The target is a DUF3349 domain-containing protein from Actinomycetota.

Target sequence: MADNSNILNNVLGWLHEGYPEGVPQKDYFPLLALLVRSLSEEEVVKAAQTVLKGSDSDTVTPEEIRAAIHLVTEREPNPEEIHQVAARLASVGWPLATAAN

Starting antibody Fv, numbered sequentially along each chain: VH: DVQLQESGPSLVKPSQTLSLTCSVTGDSITRGEWSWIRKFPGNRLEYMGYVFYNGDTGYNPSLKSRISITRDTSKNQYYLDLNSVTTEDTATYYCANTYRGYWGQGTLVTVSA VL: DIVLTQSPATLSVTPGNSVSLSCRASQSVMKGLHWYQQKSHESPRLLIKFATTLESGIPSRFSGSGSGTDFTLSINSVETEDFGMYFCQQLWFDPSTFGGGTKLEIK

Predicted structure:
């Protein structure tokens, strides 16, 4: 299981890029809840199947995952949602492609 | 380049089994979803079923008791068997990967006594 | 099964004019809808994937719009090679289903 403190720090870093002066305290909880939302099991399965149905490679890219989640939810995914689908795809033999690799 | 090619008989007698082969080149059938689709006289298209990357299949409920889709990954081929055909099964049969937009050229199969 | 209703059944157009073709789904298929062209004695040719994405190699005069139940294929400045049959396919629910087609013919 991924370390939740690392996930939260990545989300907070992303928030700081959008709020250079810092996030107002009253907005912090609603923004954090939005950014840490996750996909349901049904949504993860549907998105993973969408990637697999269109696959032309033994690996997947984050953009393929983002596009599949967008088809399922009609919204831009956050990093946790991408990770959920990536983990599911890796578990069935389709790991992420890396640019350095 | 990905190519799909249907092969099999063009004439089948009623009550027999219609058997077709799809030969795939340029990609592996161990990736994606590989389907059989037919076009009736009058331009109606029917999605018949698929075999998925892991060998799982799904069939149109209207055909479930009569249809079987199988594959041979070592030949990169997948197959259609349609049992107990009638003249209403006369159609052009396509193999396809519709998520990626690939279609075979189609083969006309006539069911006639 | 999801019923896709295409209209009109036949559309006559003079080359150079623009047209729109309709596909309506019996329930929401999100953006899980493809558009195809099929000419006589040819296989279907994918034009638009997932409602709005132009397939590689397809001329930019083709475009798709819509989500949910109402979808449109637009052809700006129809050319003579565009005449033929056009089909929509939903691939969101199993079994996948097709519309009845629109015949685009020269006026």
């Amino acid at each position: 299981m991924a370390d939740n403190s690392n996930i939260l720090n990545n989300v907070l870093g992303w928030l700081h890029e959008g709020y250079p002066e810092g996030v107002p305290q009253k907005d912090y909880f609603p923004l954090l809840a939005l950014l840490v939302r996750s996909l349901s099991e049904e949504e993860v399965v549907k998105a993973a199947q969408t990637v697999l149905k269109g696959s032309d490679s033994d690996t997947v890219t984050p953009e393929e995952i983002r596009a599949a989640i967008h088809l399922v939810t009609e919204r831009e995914p956050n990093p946790e949602e991408i990770h959920q689908v990536a983990a599911r795809l890796a578990s069935v033999g389709w790991p992420l492609a890396t640019a350095a690799n | 380049d990905v190519q799909l090619q249907e092969s099999g008989p063009s004439l089948v007698k009623p009550s027999q089994t219609l058997s077709l082969t799809c030969s795939v080149t340029g990609d592996s059938i161990t990736r994606g979803e590989w389907s059989w689709i037919r076009k009736f006289p009058g331009n109606r298209l029917e999605y018949m079923g698929y075999v998925f990357y892991n060998g799982d299949t799904g069939y149109n409920p209207s055909l479930k008791s009569r249809i079987s889709i199988t594959r041979d990954t070592s030949k990169n081929q997948y197959y259609l068997d349609l049992n107990s055909v009638t003249t209403e099964d006369t159609a052009t049969y396509y193999c396809a990967n519709t998520y990626r937009g690939y279609w075979g050229q189609g083969t006309l199969v006539t069911v006639s006594a | 099964d999801i019923v896709l209703t295409q209209s009109p059944a036949t559309l006559s157009v003079t080359p150079g004019n623009s047209v729109s073709l309709s596909c309506r789904a019996s329930q929401s298929v999100m953006k899980g809808l493809h558009w195809y062209q099929q000419k006589s004695h040819e296989s279907p040719r994918l034009l638009i994937k997932f409602a709005t994405t132009l397939e590689s190699g397809i001329p930019s005069r083709f475009s798709g719009s819509g989500s949910g139940t109402d979808f449109t294929l637009s052809i700006n400045s129809v050319e003579t090679e565009d005449f033929g049959m056009y089909f929509c396919q939903q691939l969101w629910f199993d079994p996948s289903t097709f519309g009845g087609g629109t015949k685009l013919e020269i006026k």

Every structure and outcome described here is a computed prediction, and none has been confirmed by experiment.

The first step pairs heavy D27I in CDR-H1 with heavy R100L in CDR-H3, and the result is a large predicted loss. In the starting design, heavy D27 only grazes target S55 and D56, while heavy R100 rests against target G54 and D56. With both made hydrophobic, the antibody has no reliable placement on the target. Removing a positive charge beside an aspartate is a plausible cause, but the two effects cannot be separated.

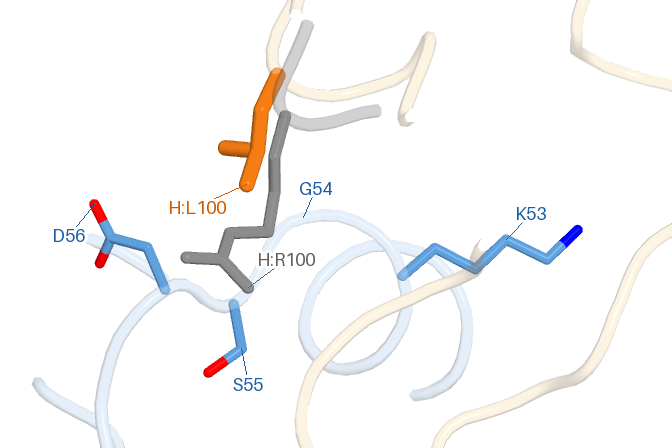
Heavy R100L is shown near target G54 and D56, with the old side chain gray, the new one orange and target residues blue. These views use one predicted model apiece and draw its polar contacts as dashes; only those that persist from model to model count as bonds in the text.

Heavy G32P in CDR-H1 and heavy F52L in CDR-H2 come next, and together they badly underperform the starting design in silico. Heavy G32 makes a backbone-to-backbone hydrogen bond with target L52, and heavy F52 lies against target L52 and K53. The variant's binding mode is uncertain. Proline restricts the backbone and lacks an amide hydrogen, so it could disrupt such a pairing, though this step does not isolate it.

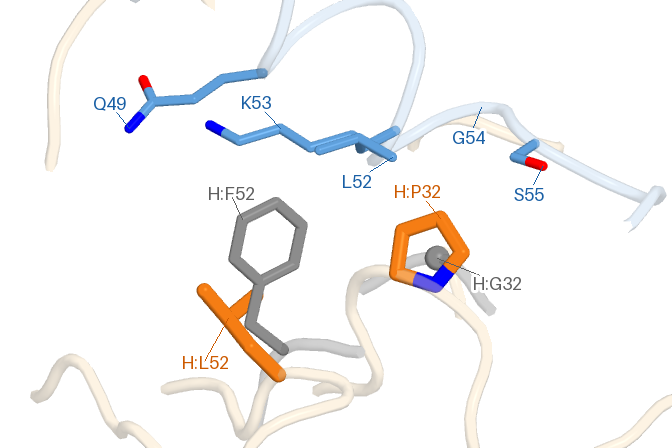
Heavy G32P and F52L are overlaid on the earlier design's pose, near target L52 and K53.

Heavy D27T, made alone, gives a predicted gain. The aspartate skims target S55 and D56, and the threonine skims only D56. Further along the loop, heavy E33 gains a backbone-to-backbone hydrogen bond with target K53. Taking a negative charge away from an acidic target loop may ease repulsion and let CDR-H1 settle. This variant becomes the working design, against which new replacements are judged.

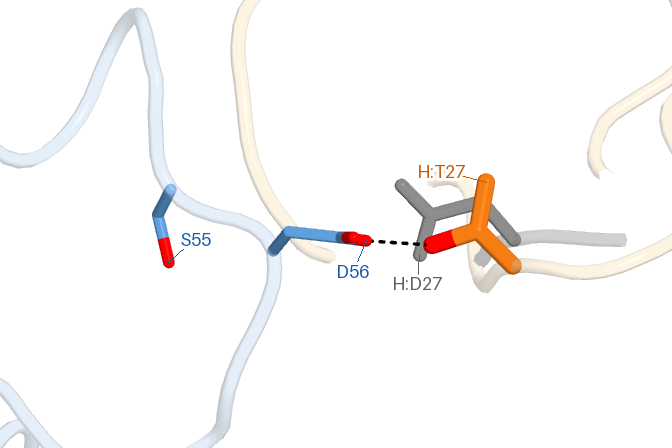
Heavy D27T is shown beside target S55 and D56.

Heavy F52L on its own is predicted to be harmless, with no clear benefit. Leucine keeps the contact with target K53 and gives up the one with target L52, while heavy Y99 gains contact with target G54. The ring appears dispensable, which points to the proline as the likely problem in the earlier pair. The working design keeps its phenylalanine.

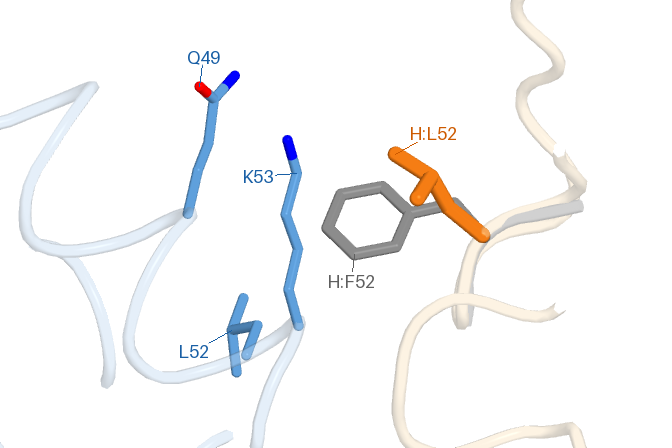
Heavy F52L is shown with target Q49, L52 and K53.

The next replacement, heavy G32E, is predicted to be very harmful. Where glycine bonds to the backbone of target L52, the glutamate variant yields no dependable complex. Backbones that approach so closely probably leave little room for a side chain, and a negative charge near target D56 may add to the cost.

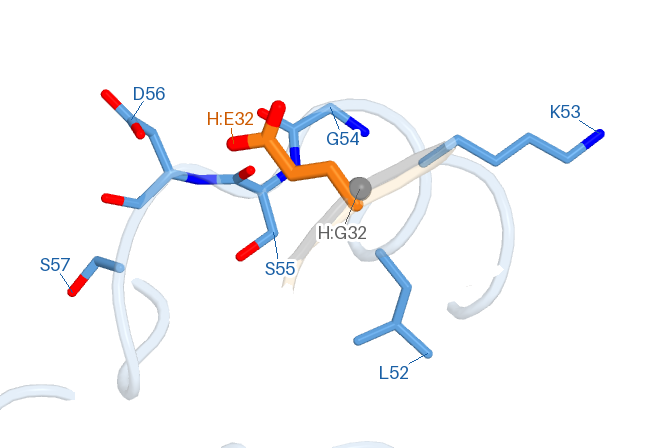
Heavy G32E is overlaid on the earlier design's pose, alongside target L52 through S57.

Combining heavy Y102F in CDR-H3 with light D94F in CDR-L3 brings a large predicted loss. Heavy Y102 has no consistent contact with the target, and light D94 only brushes target K53, yet the variant cannot be placed with confidence. These sparse contacts do not explain the result. A lost attraction to the lysine or a change in loop shape is possible.

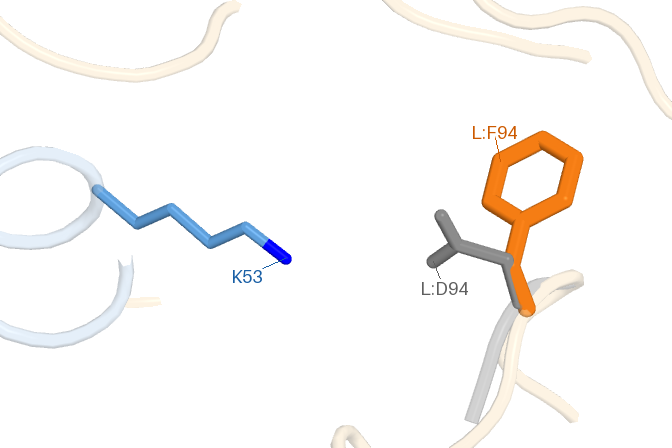
Light D94F is overlaid on the earlier design's pose, near target K53.

With heavy G32I, the antibody underperforms the working design in silico by a wide margin. The glycine's backbone pairing with target L52 again gives way to an uncertain arrangement. Isoleucine is uncharged, so charge alone cannot account for the pattern at this position. Proline, glutamate and isoleucine all add bulk and reduce backbone freedom, suggesting that glycine's small size or flexibility is what matters.

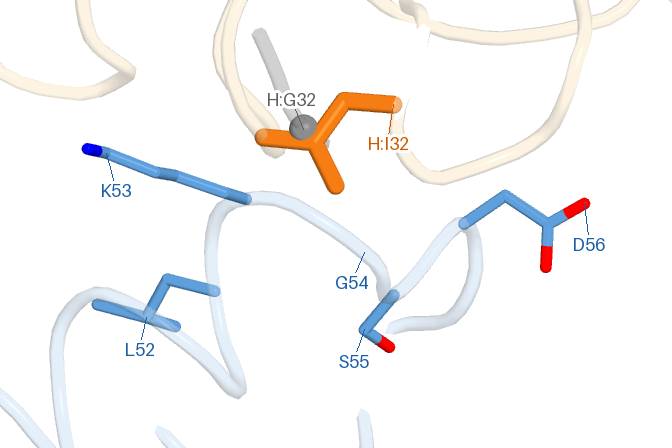
Heavy G32I is shown alongside target L52 through D56.

Heavy N97Y in CDR-H3 and light W92Q in CDR-L3 are together predicted to be strongly harmful. Heavy N97 hardly reaches target K53, but light W92 lies against target K46, L71 and V72 and also makes a backbone hydrogen bond with K46. No trustworthy pose emerges for the variant. Glutamine lacks the broad nonpolar face of tryptophan, and tyrosine could crowd the space that asparagine occupies, so either replacement may be responsible.

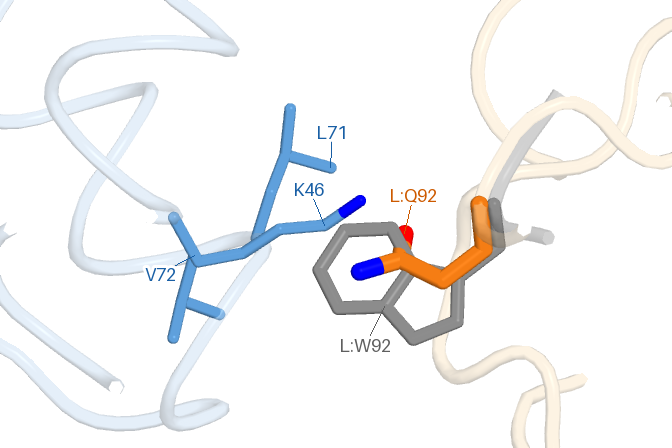
Light W92Q is shown with target K46, L71 and V72.

Heavy F52L returns alongside light M30H in CDR-L1, and the pair outperforms the working design in silico. Histidine preserves methionine's contact with target E74 and adds hydrogen bonds to the backbone of target L71 and V72. Heavy L52 touches target K53, heavy Y99 again picks up target G54, and heavy Y53 loses contact with target W94.

Because heavy F52L alone is neutral in the same background, the histidine probably supplies the gain. Backbone groups near the end of a helix often have hydrogen bonding capacity to spare, which a polar ring can use far better than methionine. Both replacements enter the working design.

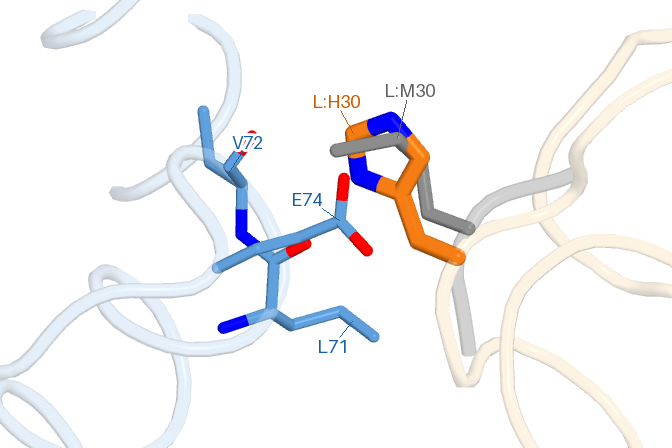
Light M30H is shown with target L71, V72 and E74.

A predicted loss follows from heavy R100H. In the working design, the arginine touches target G54 and forms a salt bridge with target D56. Histidine contacts both residues and hydrogen bonds to the G54 backbone, but the salt bridge disappears. Being shorter and mostly neutral, it seems a poor substitute beside an aspartate. A new hydrogen bond need not repay the loss of a charge pair.

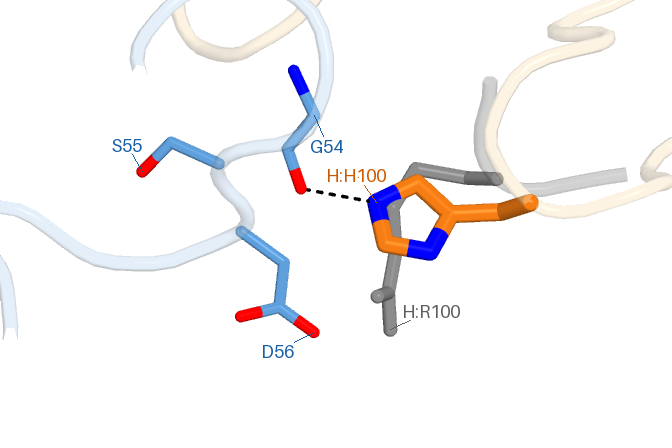
Heavy R100H is shown with target G54, S55 and D56.

In CDR-L2, light F50V underperforms sharply in silico. The phenylalanine ring sits against target L71, whereas valine scarcely reaches it. Both side chains are hydrophobic, so the likely issue is size: valine is too short to cover the target's leucine.

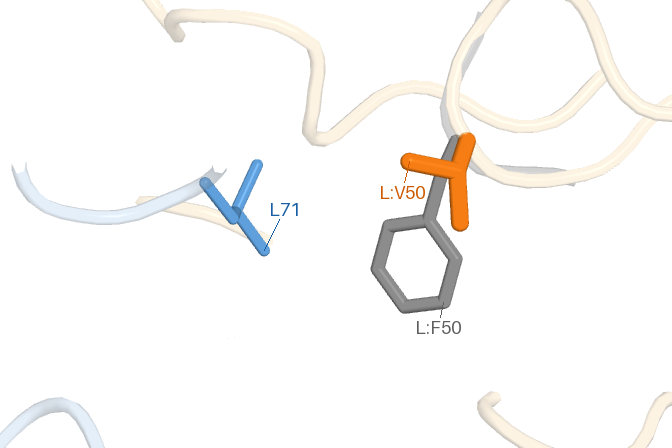
Light F50V is shown beside target L71.

Light F50L, at the same position, is predicted to be harmful, though less so than valine. Leucine also reduces the ring's firm contact with target L71 to a glancing one. The order of phenylalanine, then leucine, then valine fits a need for reach and nonpolar surface, and light F50 stays.

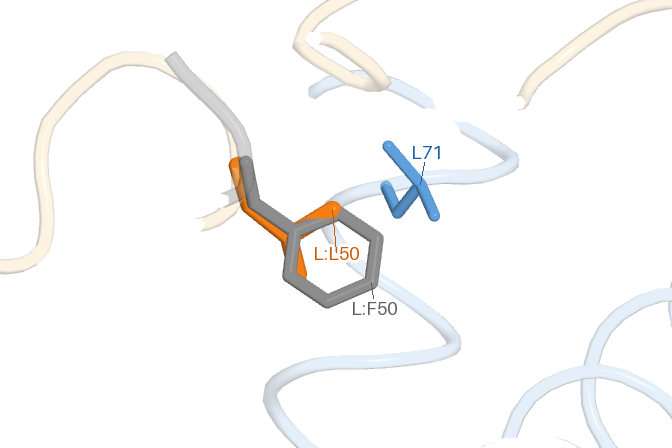
Light F50L is shown beside target L71.

The step to heavy L52A produces a predicted loss. Leucine leans on target K53, while alanine makes no lasting contact with the target. Lysine has a hydrocarbon stem beneath its charged tip, and both phenylalanine and leucine appear long enough to meet it. This position therefore seems to need some bulk, aromatic or otherwise.

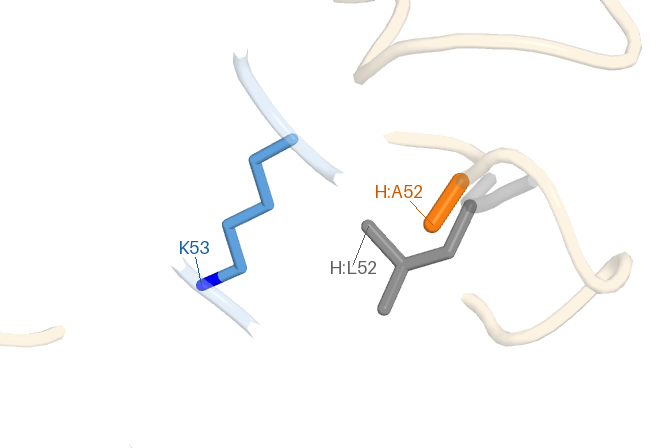
Heavy L52A is shown near target K53.

Heavy Y53I in CDR-H2, combined with light W92H, is predicted to be severely harmful. Beforehand, heavy Y53 rests on target L52 and light W92 spans target K46, L71 and V72. Afterward, the complex is too uncertain for contacts to be read. Each replacement shrinks an aromatic surface, so both could contribute. As with glutamine, the effect of histidine at light position 92 cannot be separated from its partner's.

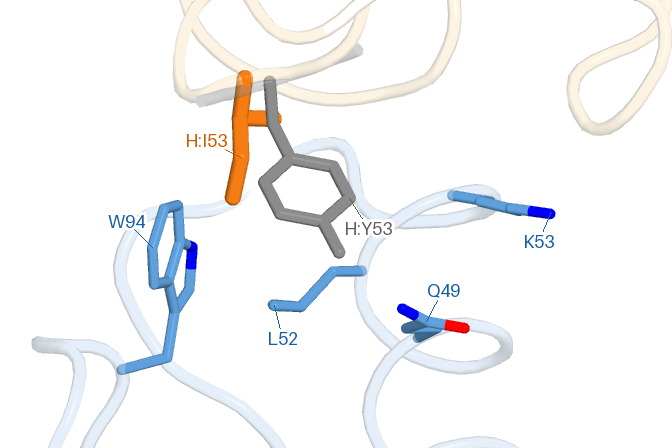
Heavy Y53I is overlaid on the earlier design's pose, near target Q49, L52, K53 and W94.

Making heavy R31Q in CDR-H1 together with heavy R100Q leads to a large predicted loss. Heavy R31 contacts target D56 and S57 and forms a salt bridge with target D58, while heavy R100 touches target G54 and pairs with D56. The variant finds no convincing orientation. Glutamine is polar but uncharged, so the result suggests that this acidic loop favors positive partners, without showing how much each arginine contributes.

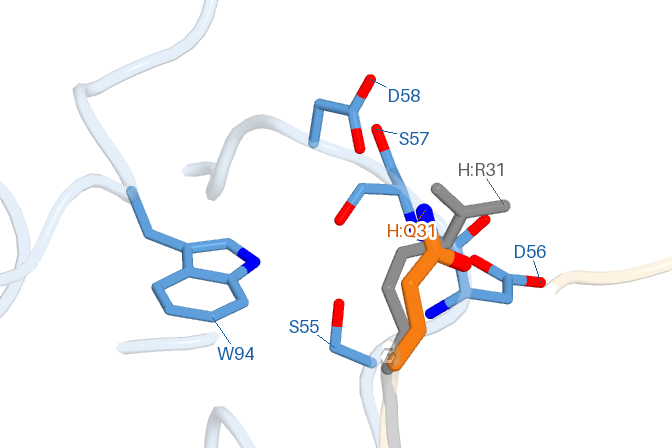
Heavy R31Q is overlaid on the earlier design's pose, near target D56, S57, D58 and W94.

Light G32A in CDR-L1 is predicted to be helpful. Glycine makes only faint contact with target L71, and alanine sits properly against it. The added methyl group probably fills a small gap beside the leucine that light F50 and W92 also touch. Unlike heavy G32, which pairs with the target's backbone, this glycine appears to have room to grow. The working design takes the alanine.

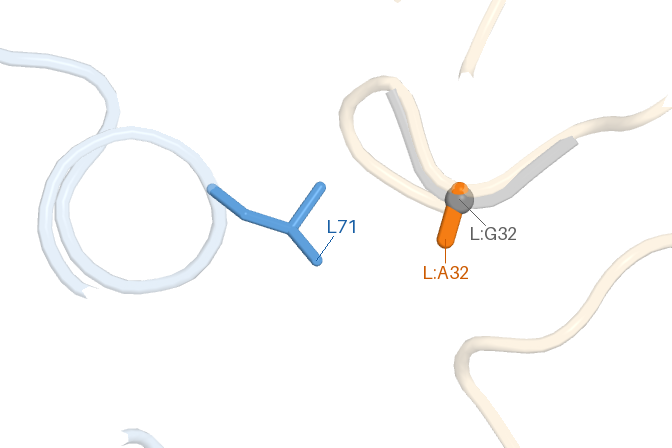
Light G32A is shown beside target L71.

The best design overall carries heavy D27T, heavy F52L, light M30H and light G32A. It far outperforms the starting antibody in silico, although confidence in its predicted interface is only moderate.

Final sequence: VH: DVQLQESGPSLVKPSQTLSLTCSVTGTSITRGEWSWIRKFPGNRLEYMGYVLYNGDTGYNPSLKSRISITRDTSKNQYYLDLNSVTTEDTATYYCANTYRGYWGQGTLVTVSA VL: DIVLTQSPATLSVTPGNSVSLSCRASQSVHKALHWYQQKSHESPRLLIKFATTLESGIPSRFSGSGSGTDFTLSINSVETEDFGMYFCQQLWFDPSTFGGGTKLEIK

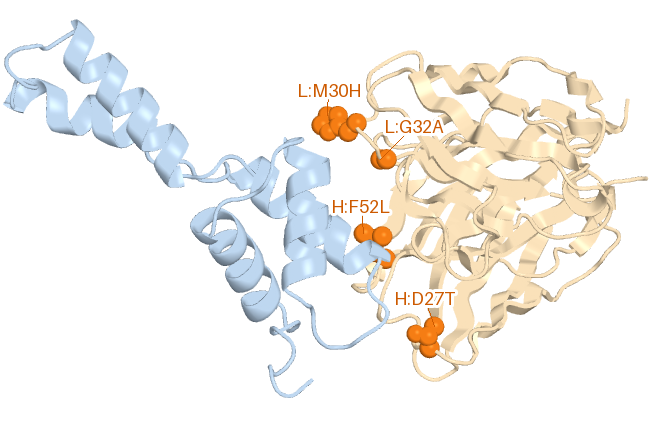
The whole final complex is shown with the target pale blue, the binder pale orange and the side chains that differ from the start as orange spheres.

Against this target, the predictions favor a heavy chain that follows the stretch from target L52 to D58 with backbone pairing and complementary charge. That means glycine at heavy 32, bonded to the backbone of target L52, with heavy E33 bonded to that of K53. It also means arginines at heavy 31 and 100 facing target D58 and D56, with the more direct evidence for heavy R100, and neutral threonine in preference to aspartate at heavy 27. Heavy 52 needs a nonpolar side chain that reaches target K53, and leucine or phenylalanine serves. Heavy Y53 and Y99 add contact along the same stretch, though neither is tested alone.

On the light chain, the predictions favor close coverage of the patch around target L71: phenylalanine at light 50, alanine at light 32, and histidine at light 30 to hydrogen bond with the backbone of target L71 and V72. Light W92 is best retained for its contact with target K46, L71 and V72, although it is only ever replaced as part of a pair. The changes to avoid are adding bulk at heavy 32, removing positive charge beside the acidic loop, and shortening light 50 or heavy 52 until it no longer rests against the target.